Designing a nanobody against a bacterial plasmid stabilization system protein

Target, a bacterial plasmid stabilization system protein: MKTEYISSFIKDLGALKGSHYYEKIKTMVFEDIPKLPDIDKVKNLRKLKNNKPYYRIRIGEYRIGVRLNNNTLVFMRVLHRKDIVKQIRFSKNLHTPGPSF

Starting binder, a nanobody (VHH): QVQLVESGGALVQPGGSLRLSCAASGFNISDVAIRWYRQAPGKEREWVAYILIMVDYKSYEDSVKGRFTISRDDARNTVYLQMNSLKPEDTAVYYCAKASWRGSRLIPDSWGQGTQVTVSS

A model of the two together, with the target as the first chain:
């Protein structure tokens, strides 16, 4: 499966250095998910009800926002679940009319 | 002013090794992706390897996996391409490029002049 990563996702991921989840998230998004044949094989995936191309992946205390475009999975953000309730930064950086996480 | 300068290209025998350097000025390599490309005579320029420096993620084109290694020296603002087990088909001009984000895509926006690698007996 083809994957792309926007700058906000790379910045979010870089800010997780030192977290117990950093290496697991990094391996999942750069190695494990790209080897899958399609999005239906992604574990802990949930479709966001308010916008058809947007999904959420749960990994521990973190949530990964993704967009599916023409068989390409675009990684948008990775946030701790506590930060999703305080949506201001997340909404600003998706560059699309908004899914709520 | 943004500049990228490749060096280290040479004539080597098959099975040999070279290390290419991409010295950057006018920007910090930590803020971008650096991509290596190559162009053989009569062929289109093709990507070889890249590094997302902020997260230390490296990716390689299939034909060079296991033979080529991309690395960096932040103090020298330089990216390297270590090329081992060189084959005649690796003969090309090698370019490094600064790639910046445009939406979801990394787009090359500055190129070096290139360095010639020739693999021949």
């Amino acid at each position: 499966m083809k994957t792309e990563y926007i700058s906000s996702f790379i910045k979010d991921l870089g800010a997780l250095k030192g977290s117990h989840y950093y290496e697991k998230i990094k391996t999942m998004v750069f190695e494990d998910i790209p080897k899958l044949p399609d999005i239906d094989k992604v574990k802990n995936l949930r479709k966001l009800k308010n916008n058809k191309p947007y999904y959420r992946i749960r990994i521990g205390e973190y949530r990964i926002g993704v967009r599916l475009n023409n068989n390409t999975l675009v990684f948008m953000r990775v946030l701790h679940r506590k930060d999703i309730v305080k949506q201001i930064r997340f909404s600003k950086n998706l560059h699309t009319p908004g899914p709520s996480f | 002013q943004v500049q990228l300068v490749e060096s280290g290209g040479a004539l080597v025998q098959p099975g040999g090794s070279l290390r290419l350097s991409c010295a950057a000025s006018g920007f910090n390599i930590s803020d971008v992706a650096i991509r290596w490309y190559r162009q053989a005579p009569g062929k289109e320029r093709e990507w070889v390897a890249y590094i997302l420096i902020m997260v230390d993620y490296k990716s390689y084109e299939d034909s060079v996996k296991g033979r080529f290694t991309i690395s960096r020296d932040d103090a020298r603002n330089t990216v390297y391409l270590q090329m081992n087990s060189l084959k005649p088909e690796d003969t090309a001009v090698y370019y490094c490029a600064k790639a910046s984000w445009r939406g979801s895509r990394l787009i090359p926006d500055s190129w070096g002049q290139g360095t010639q690698v020739t693999v021949s007996s």

The site centres on a hydrophobic patch formed by the target's helical residues I10, L13 and F30. The binder's CDR2 loop covers it with L52, M54, V55 and Y57, and makes backbone hydrogen bonds to target K17, Y22 and K26. In CDR3, W101 lies against target Y5, I6, S7 and I10, while S104 hydrogen-bonds to target E4. Numbering is sequential along each chain, without an antibody scheme.

All structures here are models, so every effect on binding is a prediction. Each mutant is made from and compared with the best design so far, called the reference.

Mutant 1. What does L52→I do, moving the branch point of a hydrophobic side chain in CDR2? Result: It is predicted to improve binding and becomes the reference. Leucine rests against target F30, whereas isoleucine rests against target I10. Both suit a nonpolar patch, so the advantage probably comes from shape: isoleucine reaches I10 while binder V55 and Y57 still cover F30.

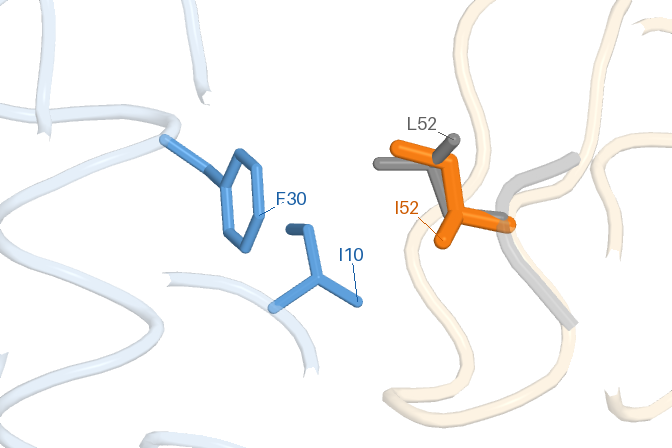
L52→I beside target I10 and F30, with the old side chain gray, the new one orange and target residues blue. Each close-up shows one of several predicted models, with close polar atoms joined by dashes; some don't hold up in repeat predictions, and the text doesn't count them.

Mutant 2. How does W101→H, a smaller and more polar ring in CDR3, compare? Result: Predicted affinity falls sharply. Tryptophan covers target I6, S7 and I10, but the mutant cannot be placed reliably on the target, leaving its contacts unknown. With the rest of CDR3 unchanged, histidine may give up nonpolar packing without gaining anything in return.

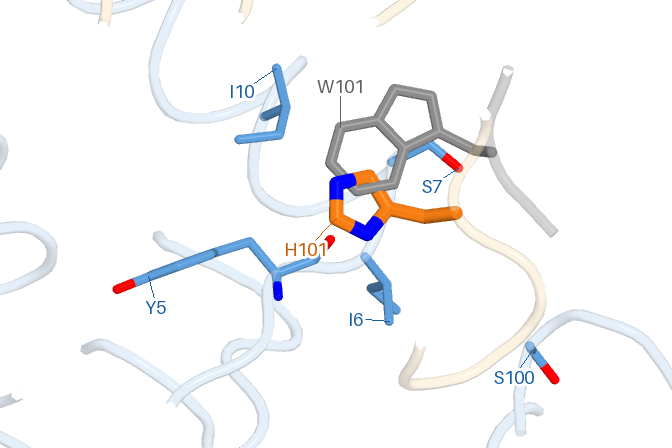
W101→H with target Y5, I6, S7 and I10.

Mutant 3. What happens with V55→G + G103→E, which removes a CDR2 side chain and adds an acid to CDR3? Result: The pair scores far below the reference. Binder V55 normally sits against target L13 and F30 and makes backbone hydrogen bonds to Y22 and K26, while binder G103 only grazes target I6 and S7. No dependable bound structure emerges. Lost valine packing is a plausible cause, but the two effects cannot be separated.

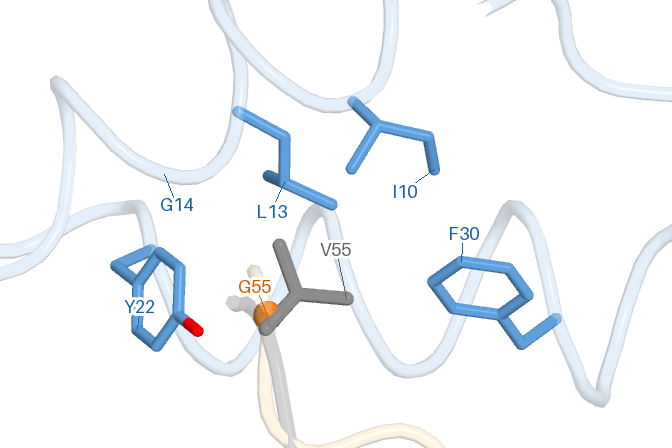
V55→G overlaid on the reference pose, with target I10, L13, Y22 and F30.

Mutant 4. What is the effect of S104→T, which keeps a CDR3 hydroxyl and adds a methyl group? Result: It is expected to hurt binding greatly. Threonine retains the hydrogen bond to target E4, but its packing moves from E4 to target I6 and V74. These contacts look chemically reasonable and do not explain so large a drop.

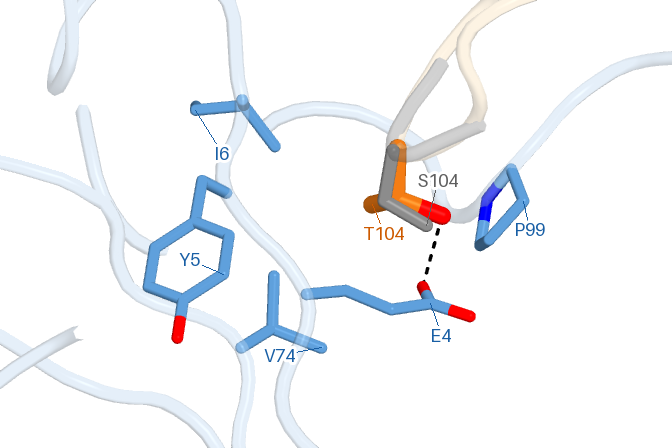
S104→T with target E4, Y5, I6 and V74.

Mutant 5. How does the binder fare with M54→D + G103→F? Result: The combination is predicted to impair binding severely. In the reference, M54 lies along target I10 and K11 and makes a backbone hydrogen bond to K17, while binder G103 hardly meets the target. The mutant's placement is uncertain. A short, charged aspartate seems a poor substitute for methionine beside I10, although the bulky phenylalanine could also contribute.

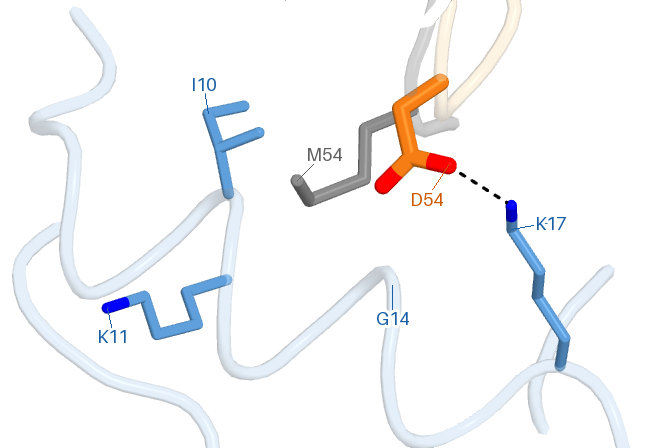
M54→D with target I10, K11, G14 and K17.

Mutant 6. What follows from V55→T + G103→A + S104→D, three modest changes in size? Result: Predicted affinity falls steeply, and the modelling settles on no convincing complex. Threonine would bring a hydroxyl to where valine meets the nonpolar target residues L13 and F30. Aspartate would put a negative charge beside target E4, itself an acid, and alanine would restrict the loop near target I6 and S7. Any of these might be costly.

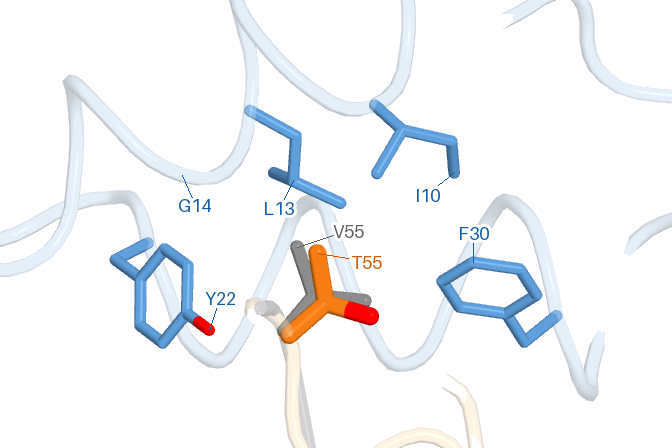
V55→T overlaid on the reference pose, with target I10, L13, Y22 and F30.

Mutant 7. What does a much larger hydrophobic side chain do in V55→W? Result: It is predicted to diminish binding strongly. Valine's fit against target L13 and F30 gives way to no reliable arrangement. Because this change stands alone, it suggests that being hydrophobic is not enough here. Tryptophan may be too large for the loop to keep its backbone hydrogen bonds to target Y22 and K26.

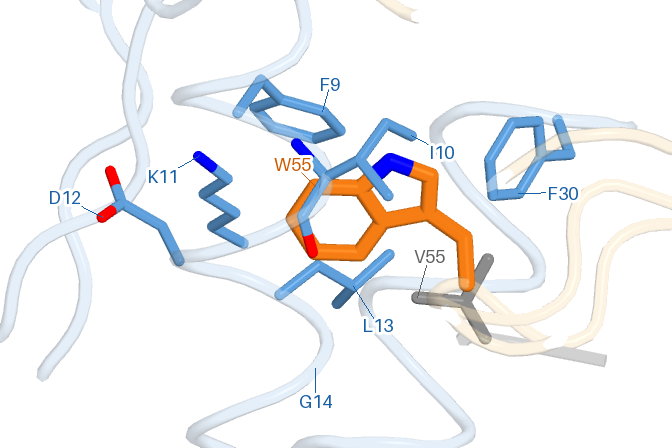
V55→W overlaid on the reference pose, with target I10, L13, G14 and F30.

Mutant 8. How does G103→K, a positive charge in CDR3, affect the design? Result: It scores below the reference. Glycine brushes target I6 and S7, whereas lysine finds no lasting partner. Binder R105 gains a salt bridge to target E4, but that is evidently not enough. The lysine may disturb the loop, or its charge may not suit the surroundings.

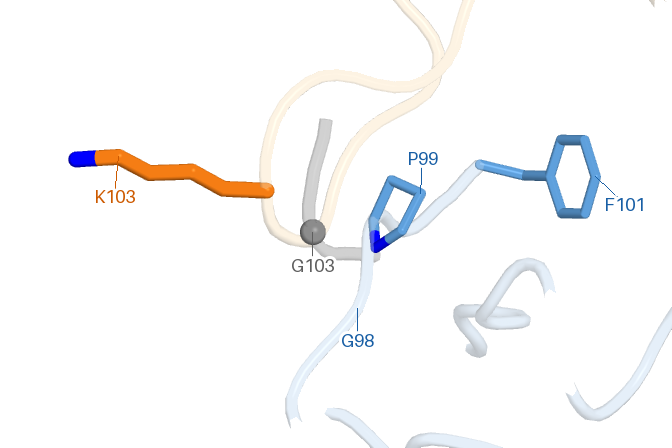
G103→K with target G98, P99 and F101.

Mutant 9. What comes of Y57→R, which swaps an aromatic CDR2 residue for a long, basic one? Result: Predicted binding is about the same, so the reference keeps tyrosine. Arginine also leans on target F30, as its flat, charged end and hydrocarbon stem can both do against a ring. Elsewhere, binder V55 gains contact with target I10, and binder R105 forms a salt bridge with target E4. However, R105 also nears the like charge of target K2, and binder D56 loses its backbone hydrogen bond to target K26. These gains and losses may cancel.

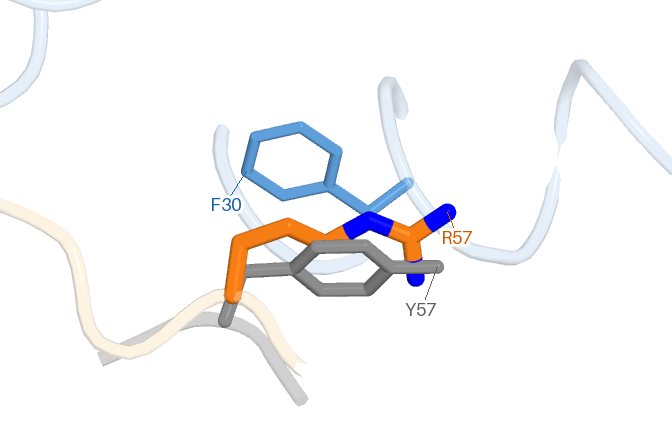
Y57→R with target F30.

Mutant 10. What happens when M54→Y + D56→W adds two aromatic rings to CDR2? Result: The pair is expected to hurt binding badly. The original residues supply packing against target I10 and K11 and backbone hydrogen bonds to target K17 and K26. The mutant has no trustworthy bound model, but two large rings could plausibly crowd a loop that runs so close to the target.

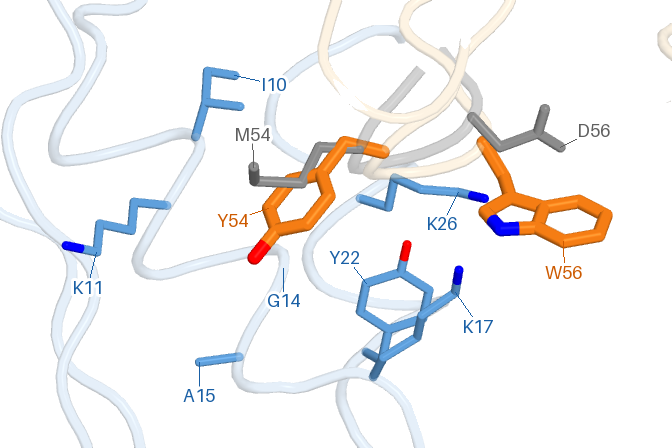
M54→Y + D56→W with target I10, K11, G14, K17, Y22 and K26.

Mutant 11. Where does M54→I + S104→A rank? Result: It scores far below the reference. Isoleucine keeps the backbone hydrogen bond to target K17 but loses methionine's packing against I10 and K11. Alanine still touches target E4 but has no hydroxyl to bond with it. Each loop gives up an interaction, and either loss, or both, could account for the outcome.

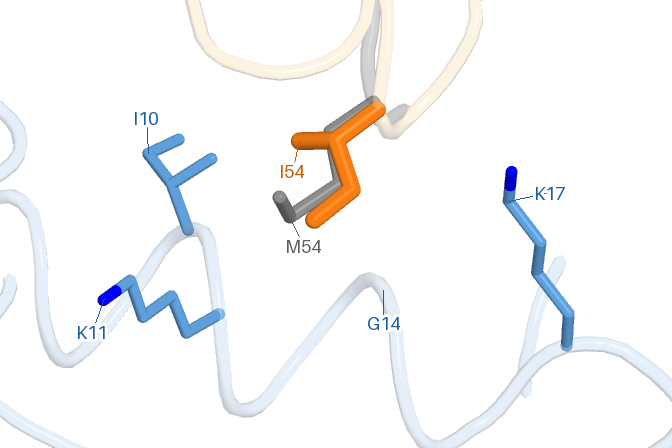
M54→I with target I10, K11, G14 and K17.

Mutant 12. What does Y57→F + R105→Y do, removing a hydroxyl from CDR2 and a charge from CDR3? Result: It is predicted to impair binding greatly, and no clear binding mode is found. In the reference, Y57 rests on target F30, and binder R105 only skims target E4. Phenylalanine ought to be capable of similar packing, so the old contacts offer little explanation.

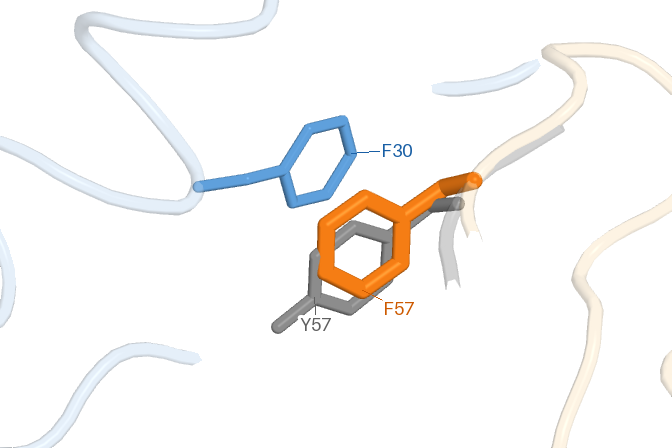
Y57→F with target F30.

Mutant 13. How does the hydrophobic patch respond to I52→F + Y57→D? Result: Predicted affinity falls a long way. Binder I52 and Y57 cover target I10 and F30 respectively, and their replacements cannot be located with confidence. Aspartate probably lacks the broad surface that tyrosine and arginine both offer F30, and phenylalanine may be too bulky at position 52. Neither change is tested alone.

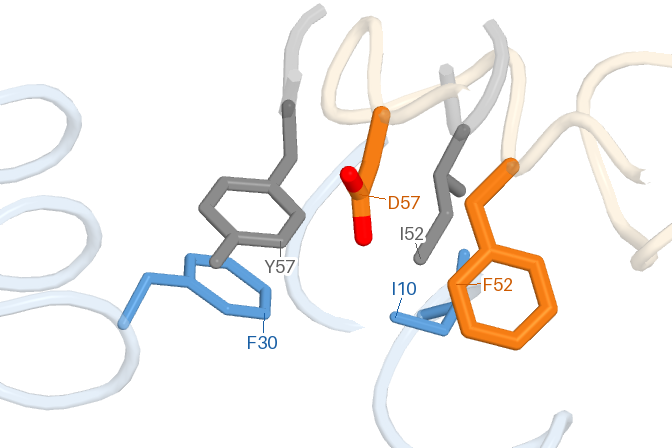
I52→F + Y57→D with target I10 and F30.

Mutant 14. What is the effect of S30→N + D31→E in CDR1? Result: The mutant scores about level with the reference and is not carried forward. Neither binder position holds a contact with the target before or after, which probably explains why these polar replacements matter so little.

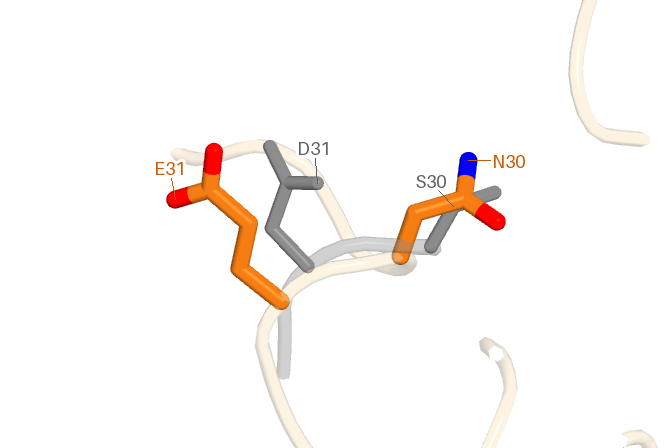
S30→N + D31→E on the binder.

Mutant 15. How does I53→V + M54→L, a pair of hydrophobic swaps in CDR2, compare? Result: It is predicted to boost binding, and both changes join L52→I in the reference. Leucine keeps the packing against target I10 and the backbone hydrogen bond to K17, and meets target G14 in place of K11. A glycine leaves a shallow space on a helix, which leucine's forked tip may fill well. Binder position 53 has no consistent target contact in either form, though an indirect contribution cannot be excluded.

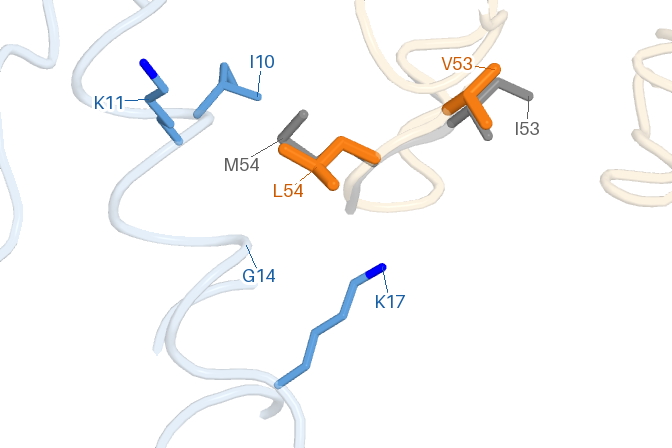
I53→V + M54→L with target I10, K11, G14 and K17.

Mutant 16. What happens with W101→G + G103→D + R105→G, which removes two large CDR3 side chains and adds an acid? Result: Predicted affinity rises, and all three changes enter the reference. Beforehand, W101 covers target I6, S7 and I10 and hydrogen-bonds to the Y5 backbone, while binder G103 and R105 make little or no contact. Afterward, the binder sits differently. Its G101 hydrogen-bonds to target S7, including a backbone-to-backbone bond, and its L106 pairs backbones with target Y5. Binder D103 forms a salt bridge and a backbone hydrogen bond with target R67, and binder G105 lightly touches target E4, Y5 and I6.

In the shift, binder I52 adds contact with target F30, binder R72 moves away from the like charge of target K17, and binder S104 loses its hydrogen bond to target E4. The glycines may let CDR3 approach closely enough to trade tryptophan packing for backbone pairing, a compensation that W101→H apparently lacks. No single change can take the credit.

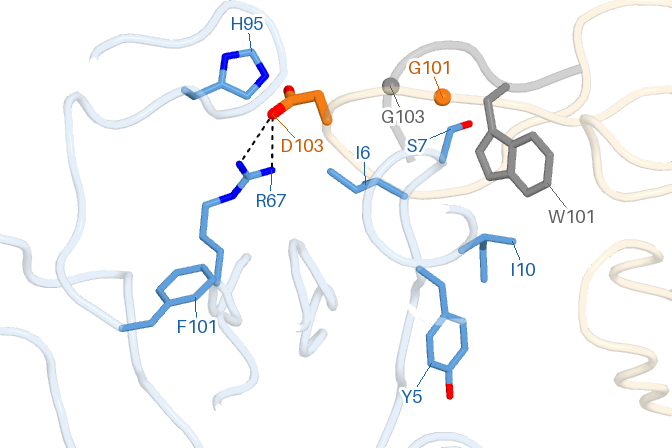
W101→G + G103→D with target Y5, I6, S7, I10 and R67.

The best design overall is mutant 16, which carries L52→I + I53→V + M54→L + W101→G + G103→D + R105→G. It scores far above the start, and its interface is predicted with moderate confidence.

Final sequence: QVQLVESGGALVQPGGSLRLSCAASGFNISDVAIRWYRQAPGKEREWVAYIIVLVDYKSYEDSVKGRFTISRDDARNTVYLQMNSLKPEDTAVYYCAKASGRDSGLIPDSWGQGTQVTVSS

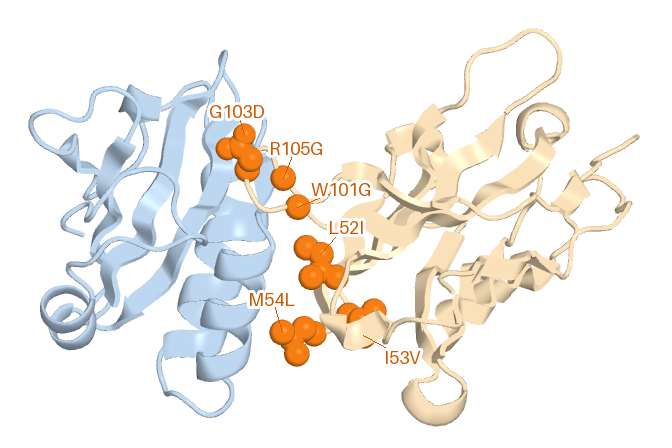
The whole final complex, with the target pale blue, the binder pale orange and side chains that differ from the start as orange spheres.

Against this target, the predictions favor a CDR2 that covers the hydrophobic patch with modestly sized aliphatic side chains: isoleucine at 52 on target I10 and F30, leucine at 54 on target I10 and G14, and valine at 55 on target L13 and F30. Position 57 suits a side chain that can lie against F30, with tyrosine and arginine about equal. The backbone of binder residues 54 to 56 should stay within hydrogen-bonding reach of target K17 and K26.

In CDR3, the predictions favor G101, D103 and G105 as a set, giving backbone pairing with target Y5 and S7 and a salt bridge to target R67. In the tryptophan-bearing loop, they argue against histidine at 101, lysine at 103 and threonine at 104. In CDR2 they disfavor tryptophan at 55. Less certainly, because the evidence comes from combined changes, they also disfavor aromatic rings at 52, 54 or 56, acids at 54 or 57, isoleucine at 54, and glycine or threonine at 55.